Target, a response regulator receiver protein from Alphaproteobacteria: MGRALRIAVVVEDDRAVRDLAAAILEETDLQVVEVESGEEALYHLKQHAEEVELVFTDVRLPCLFDGVDLARAISTRWPWIKVVVTSGAPGDRLNHLPTSATYLPKPWSALDVLIAAERAGQAL

Starting binder, a nanobody (VHH), numbered sequentially along its chain: QVQLVESGGGLVQPGRSLRLSCAASGYTDSDDIWAWYRQAPGKQRELVASIDSDGYAKYADSVKGRFTISRDNGKNTVYLQMNSLKPEDTAVYYCNVILGDYWGQGTQVTVSS

Computed backbone of the complex, before any changes:
Amino acid sequence: MGRALRIAVVVEDDRAVRDLAAAILEETDLQVVEVESGEEALYHLKQHAEEVELVFTDVRLPCLFDGVDLARAISTRWPWIKVVVTSGAPGDRLNHLPTSATYLPKPWSALDVLIAAERAGQAL
Amino acid sequence: QVQLVESGGGLVQPGRSLRLSCAASGYTDSDDIWAWYRQAPGKQRELVASIDSDGYAKYADSVKGRFTISRDNGKNTVYLQMNSLKPEDTAVYYCNVILGDYWGQGTQVTVSS
Repeated sequence: MGRALRIAVVVEDDRAVRDLAAAILEETDLQVVEVESGEEALYHLKQHAEEVELVFTDVRLPCLFDGVDLARAISTRWPWIKVVVTSGAPGDRLNHLPTSATYLPKPWSALDVLIAAERAGQAL
Repeated sequence: QVQLVESGGGLVQPGRSLRLSCAASGYTDSDDIWAWYRQAPGKQRELVASIDSDGYAKYADSVKGRFTISRDNGKNTVYLQMNSLKPEDTAVYYCNVILGDYWGQGTQVTVSS
């Protein structure tokens, strides 16, 4: 029965985008945790990674540890966690994503988010 | 045993330079991200600069253009060149390897007029 601690961590500094991504993912069976920075996400993962199924992160974040850094850390340390990385400005940083991360360009629809979240687990 | 050792801190006048070093022993993960943090008295520890395994460097806005992080591939060492130092840069500076989660003991930098 009901111990479904399958967590999605949404990492986004823009409140409107963060709220929208969280609302979309809450339509699934995932419990959503919202954070505003890569450092806050990393802190959460260090405490709770066994409960996290998905990280949905923007590339650009307010502090130094950006979404690409976060994706690389997850790939190395918590490889079972699915990672979706989203950006409106692709730039050179995307060349540094781990192959296991799924890229979702902005603008995205609710369906785009849900498909990316499903497919992240299949990308190895 | 893993040990990160910072060096190069000290007391300097505003506008001068210091170069910090951080050498690791017992830790050799070349894919890790190195970071410098600082903590001023009564404040939270803040990330100052980071450098990943590809050499991509990032800086806090407060130090951008003045500080340079670099990494010596062969020496398991990271450096922080601090130019144009200001009193606001006064803090204990810590190095850290992010994935390994190891920290140095810190080195004091004091910028005093």

The site spans the target's 63–66 loop and nearby helices, mixing nonpolar Leu64, Phe65 and Ala73 with acidic Asp66 and Asp69 and basic Arg72, Arg77 and Arg93. All structures and outcomes here come from computation, not from measured binding. Every mutation is in the binder.

Round 1 is Ile98Asn/Leu99Glu, in CDR3. Ile98 rests on target Phe65; Leu99 lies against target Ala73 and Thr76, its backbone hydrogen-bonded to Arg77. Predicted binding is weaker than at the start. No reliable pose emerges, and polar groups may suit this nonpolar patch poorly.

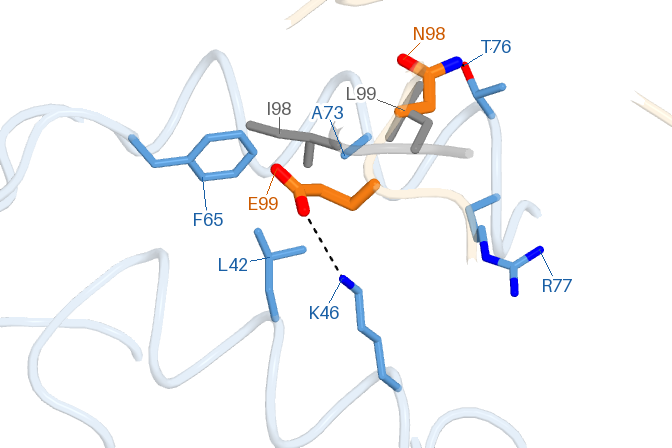
Ile98Asn/Leu99Glu near target Phe65, Ala73 and Thr76, with old side chains gray, new ones orange and target residues blue. Dashes in these pictures mark polar contacts in a single prediction; the text goes by what most predictions agree on, which may be fewer bonds.

Round 2, Ile33Val, shortens a CDR1 residue touching target Asp69. Predicted binding is about the same, and the starting design stays. Valine contacts target Phe65 instead, apparently an even trade.

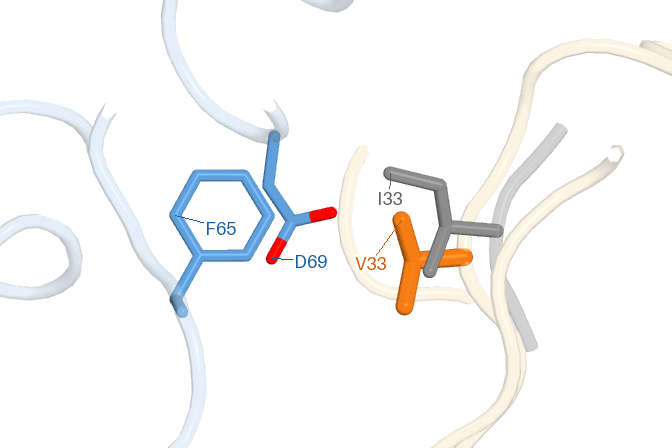
Ile33Val with target Phe65 and Asp69.

Round 3 tries Tyr56Gln/Leu99Trp. CDR2's Tyr56 leans on target Arg93, and Leu99 on Ala73 and Thr76. The pair is predicted to destabilize the complex. The pose is uncertain; either the missing ring at 56 or the bulk at 99 could be responsible.

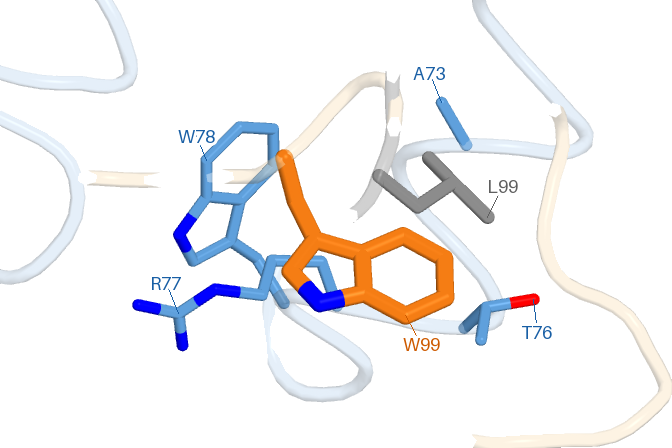
Leu99Trp with target Ala73, Thr76, Arg77 and Trp78.

Round 4, Gly100Ser, alters a CDR3 residue that only grazes target Arg77. Predicted stability is essentially unchanged, and the mutation is not kept. Serine finds no lasting contact, suggesting a peripheral position.

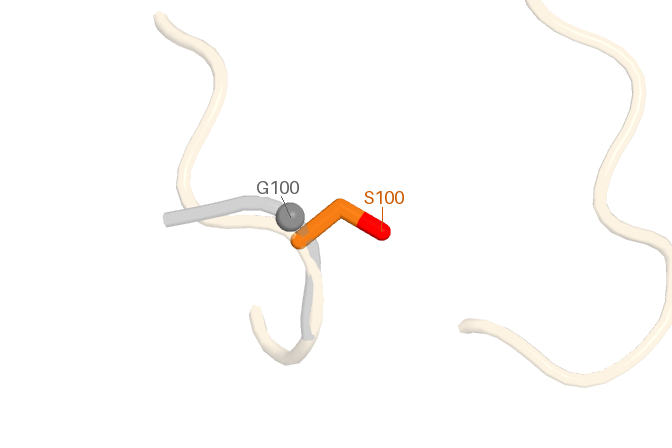
Gly100Ser, with no target residue near enough to draw.

Round 5 combines Ile33Val/Lys58Asn. Ile33 touches target Asp69. Lys58, in CDR2, forms salt bridges with target Asp66 and Asp69, near the like-charged Arg93, and both contacts Leu64 and hydrogen-bonds to its backbone. Predicted binding is weaker, with no dependable pose. Since Ile33Val alone was neutral, losing lysine's charge and reach is the likely cause.

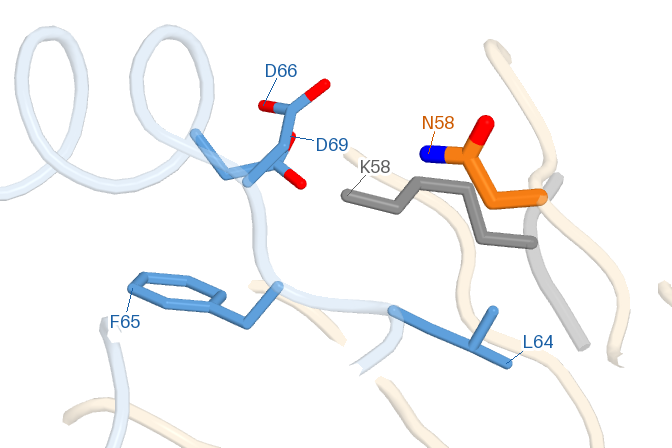
Lys58Asn with target Leu64, Asp66 and Asp69.

Round 6 is Asp52Ser, in CDR2. Asp52 pairs with target Arg93 but also sits close to the target's acidic Asp69. The mutation is predicted to stabilize the complex and becomes the running best. Ser52 hydrogen-bonds to Asp69, binder Ile33 gains target Phe65, and binder Lys58 loses its bridge to Asp69. Replacing repulsion with a hydrogen bond probably outweighs the lost salt bridges.

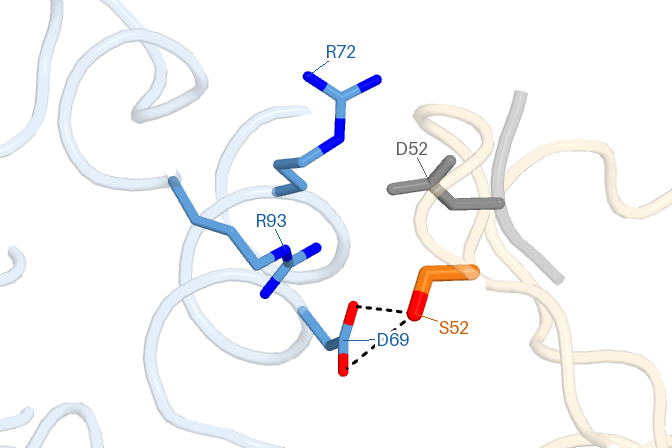
Asp52Ser with target Asp69, Arg72 and Arg93.

Round 7, Asp54Glu, lengthens a CDR2 residue that now bridges to target Arg93 and lies against His96 with a hydrogen bond, near Asp69. Predicted binding is weaker than for the running best. No pose can be trusted, but with the charge preserved, the carboxylate's exact placement seems to matter.

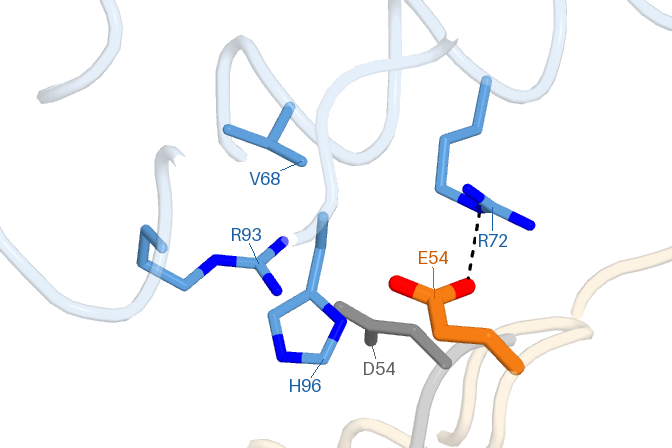
Asp54Glu with target Arg72, Arg93 and His96.

Round 8 introduces Ser52Lys/Ile98Trp. Ser52 hydrogen-bonds to target Asp69, and Ile98 covers target Leu64 and Phe65. These mutations are predicted to destabilize the complex. The pose is unresolved, and either larger side chain might crowd the interface.

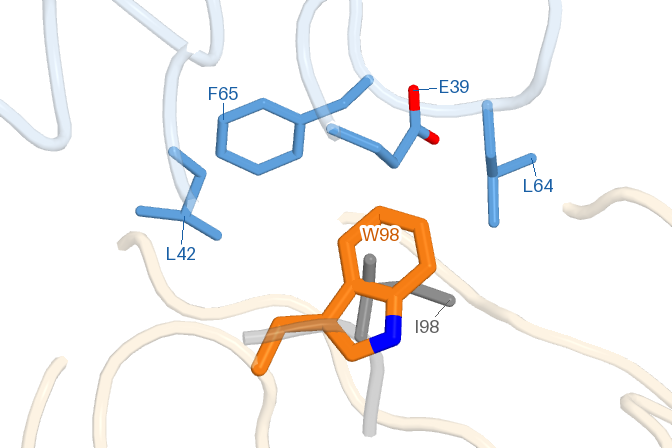
Ile98Trp with target Glu39, Leu42, Leu64 and Phe65.

Round 9 is Lys58Arg/Ile98Arg. Lys58 now holds only its hydrogen bond to the target's Leu64 backbone, while Ile98 lies on Leu64 and Phe65. Predicted binding is much stronger, making this the running best. Arg58 keeps that bond, contacts Leu64 and bridges to target Asp66 and Asp69, though Arg93 is close. Arg98 still rests on Phe65, and adds a salt bridge to target Glu39 and hydrogen bonds to the Cys63 and Leu64 backbone. Binder Leu47 and Ser50 also gain contacts with this loop. Arginine's long stem and hydrogen-bonding tip plausibly suit a nonpolar loop flanked by acids, though the two contributions cannot be separated.

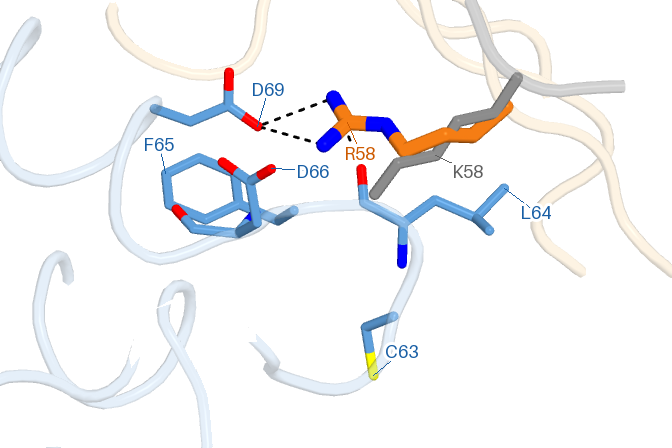
Lys58Arg with target Leu64, Asp66 and Asp69.

Round 10 tries Ser50Asn/Arg98Gly. CDR2's Ser50 bonds to the target's Leu64 backbone, and Arg98 engages Glu39, Phe65 and the loop backbone. The pair is predicted to destabilize the complex greatly. Asn50 retains its bond, but Gly98 offers only a backbone bond to target Arg77, and contacts shift elsewhere. Losing arginine's grip is a plausible cause.

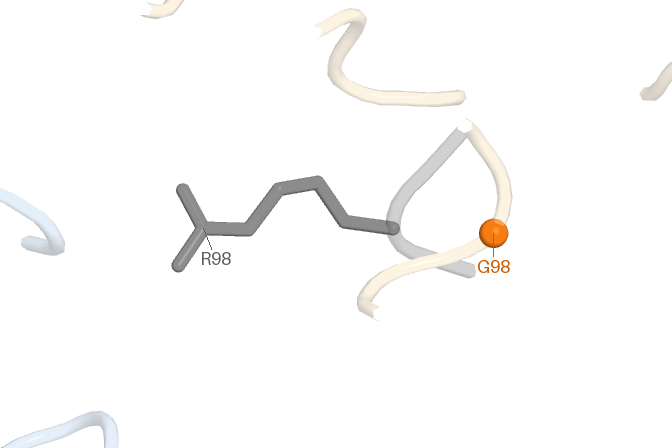
Arg98Gly, the old binder laid onto the new pose, with no target residue near enough to draw.

Round 11 is Asp54Gln/Tyr56Glu. Asp54 engages target Arg72, Arg93 and His96, and Tyr56 lies against Arg93. Predicted binding is far weaker, and no convincing pose forms. An acid at 56 apparently cannot replace the aspartate and ring together.

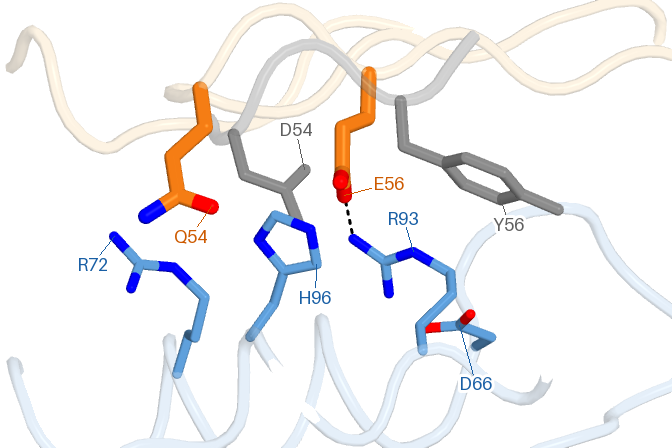
Asp54Gln/Tyr56Glu with target Arg72, Arg93 and His96.

Round 12, Ser50Gly/Arg98Phe, replaces two residues bonded to the target's loop backbone, with Arg98 also holding Glu39 and Phe65. Predicted binding is weaker. Gly50 hardly reaches target Leu64. Phe98 contacts target Leu42 and Phe65 and bonds through its backbone to Lys46, but this probably does not repay the lost polar contacts, including binder Arg58's bridge to Asp66.

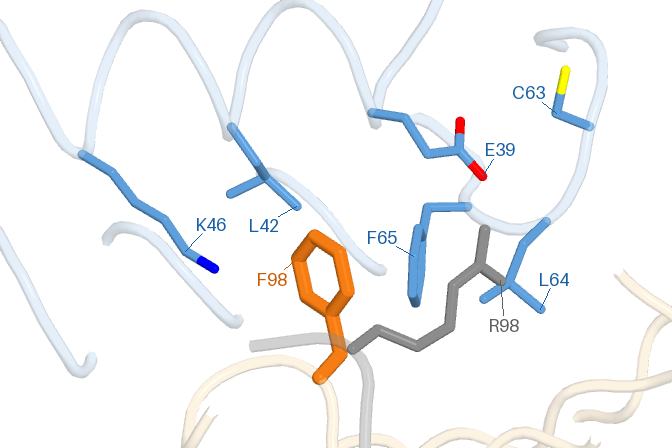
Arg98Phe with target Glu39, Leu42 and Phe65.

Round 13 is Ile33Val/Leu99Ile. Ile33 touches target Phe65 and Asp69; Leu99 touches target Leu42, Ala73 and Arg77, with a backbone bond to Lys46. The pair is predicted to stabilize the complex and becomes the running best. Both positions keep their contacts, Ile99 adds Phe65, and binder Asp31 gains a salt bridge to target Arg72. Isoleucine's branching may fit the patch better, although Ile33Val was neutral only in an earlier background and could contribute here.

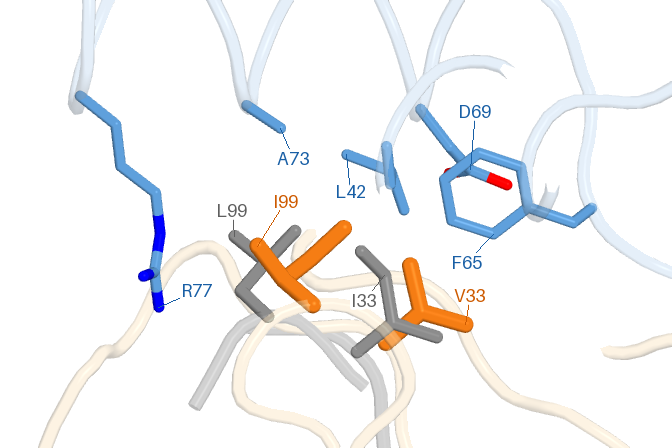
Ile33Val/Leu99Ile with target Leu42, Phe65, Asp69 and Ala73.

Round 14 brings Asp54Phe/Arg58Ala. Asp54 holds target Arg93 and His96, and Arg58 holds Leu64, Asp66 and Asp69. Predicted binding is much weaker than for the running best. No reliable pose remains, perhaps because both sets of salt bridges are removed at once.

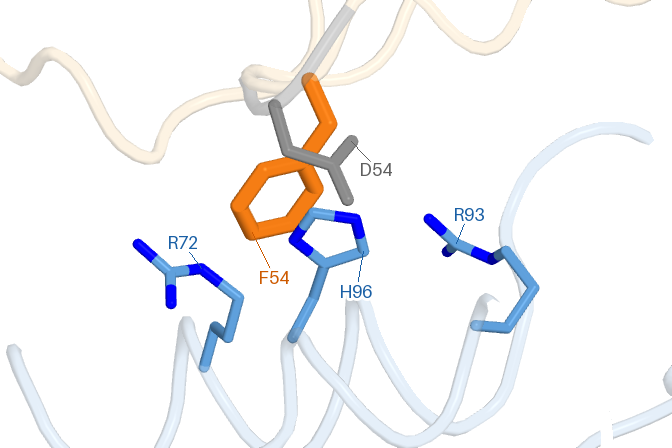
Asp54Phe with target Arg72, Arg93 and His96.

Round 15 is Tyr27Gln/Asp54Thr. CDR1's Tyr27 hydrogen-bonds to target Arg77, while Asp54 engages Arg93 and His96. A large destabilization of the complex is predicted. Gln27 has no persistent partner, and Thr54 contacts and hydrogen-bonds to target Arg72 instead. Losing either original attachment could contribute.

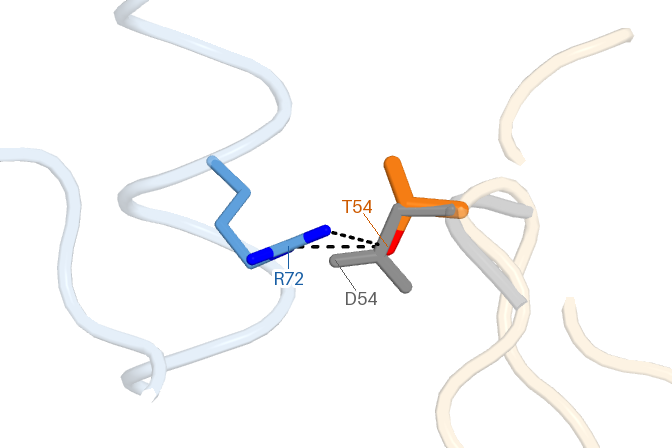
Asp54Thr with target Arg72, the old binder laid onto the new pose.

Round 16, Asp54Gly/Tyr56Gly, removes two side chains meeting target Arg93, one of which also holds His96. Predicted binding is far weaker, and the pose is indeterminate. The glycines presumably forfeit these contacts and may loosen CDR2.

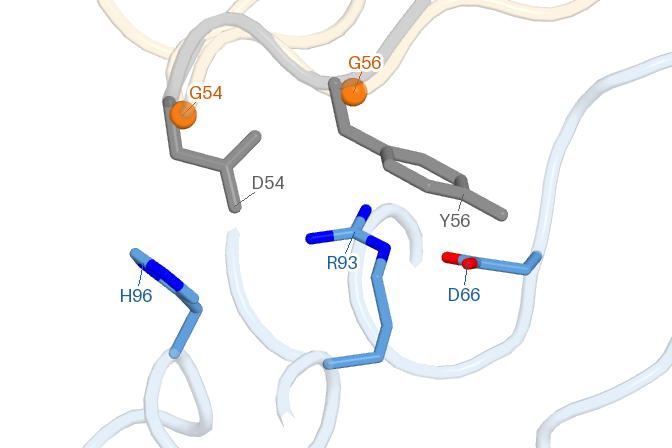
Asp54Gly/Tyr56Gly, laid onto the earlier design's pose, with target Asp66, Arg93 and His96.

Round 17 tries Arg58Asn/Arg98Met. Arg58 bridges to target Asp66 and Asp69, Arg98 to Glu39, and both bond to the loop backbone. The pair is predicted to destabilize the complex severely. Asn58 only touches target Leu64; Met98 keeps Phe65 and makes a backbone bond to Lys46. Packing survives, which points to the lost charges and loop hydrogen bonds.

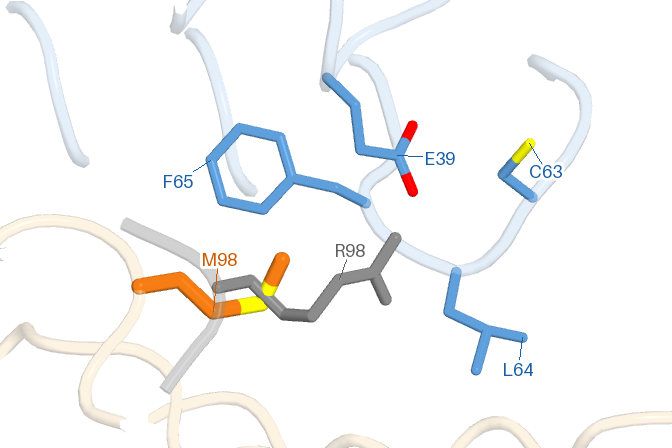
Arg98Met with target Glu39, Cys63, Leu64 and Phe65.

Round 18 is Ser50Ala/Asp54Tyr. Ser50 bonds to the target's Leu64 backbone, and Asp54 to Arg93 and His96. Predicted binding is weaker. Ala50 merely rests on Leu64. Tyr54 hydrogen-bonds to target Asp66 and spreads across Val68, Asp69, Arg72, Arg93 and His96, but binder Ser52 and Arg58 lose their bonds to Asp69. The broader contact seems not to compensate for the disturbed polar network.

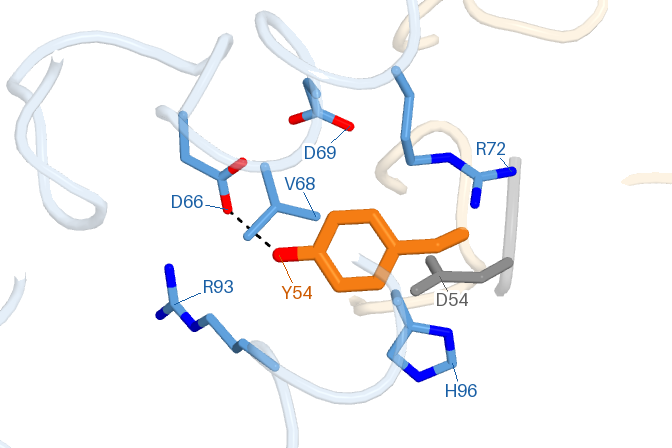
Asp54Tyr with target Asp66, Asp69, Arg93 and His96.

Round 19 is Ile99Asp/Gly100Gln. Ile99 sits among target Leu42, Phe65, Ala73 and Arg77, and Gly100 brushes Lys46 and Arg77. Predicted binding is much weaker. Asp99 only skims target Glu39, Gln100 has no stable contact, and binder Asp31, Leu47 and Ser50 lose interactions. A carboxylate is probably unwelcome in the nonpolar patch, though Gln100 may share the cost.

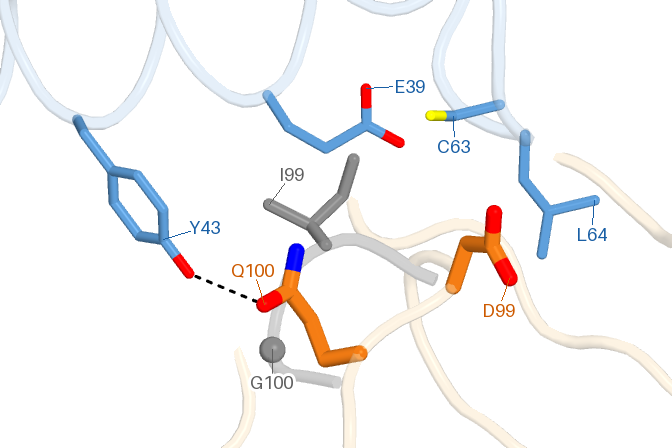
Ile99Asp/Gly100Gln near target Glu39, Tyr43 and Leu64, the old binder laid onto the new pose.

The overall best comes from round 13 and carries Ile33Val/Asp52Ser/Lys58Arg/Ile98Arg/Leu99Ile. Its interface is modelled with confidence, and its predicted binding is much stronger than at the start.

Final binder: QVQLVESGGGLVQPGRSLRLSCAASGYTDSDDVWAWYRQAPGKQRELVASISSDGYARYADSVKGRFTISRDNGKNTVYLQMNSLKPEDTAVYYCNVRIGDYWGQGTQVTVSS

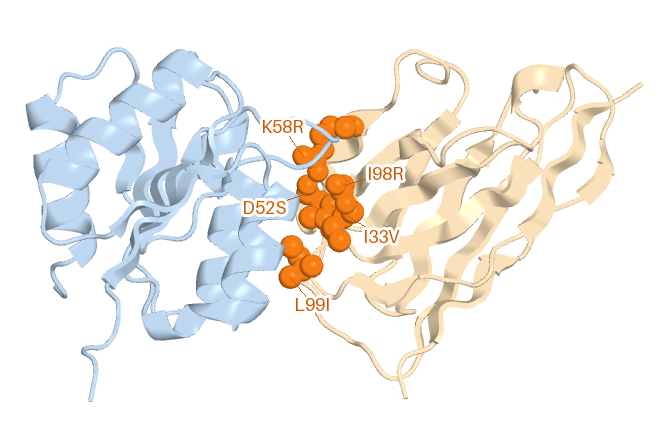
The final complex, with the target pale blue, the binder pale orange and side chains that differ from the start as orange spheres.

The predictions favor arginines at binder positions 58 and 98, reaching the target's Asp66, Asp69 and Glu39 while gripping its 63–66 loop, with support from binder Leu47 and Ser50. They favor branched nonpolar side chains at 33 and 99 around target Phe65, and a small hydroxyl at 52 facing target Asp69. Binder Asp54 and Tyr56 suit the target's Arg93 and His96 region, and CDR1's Tyr27, Asp29 and Asp31 complement target Arg77 and Arg72.

The predictions disfavor an acid at 52 and any tested replacement of Asp54, even glutamate. Designs with a neutral residue at 58 or in place of Arg98, or with an acid or tryptophan at 99, also fare worse, although that evidence comes from paired mutations.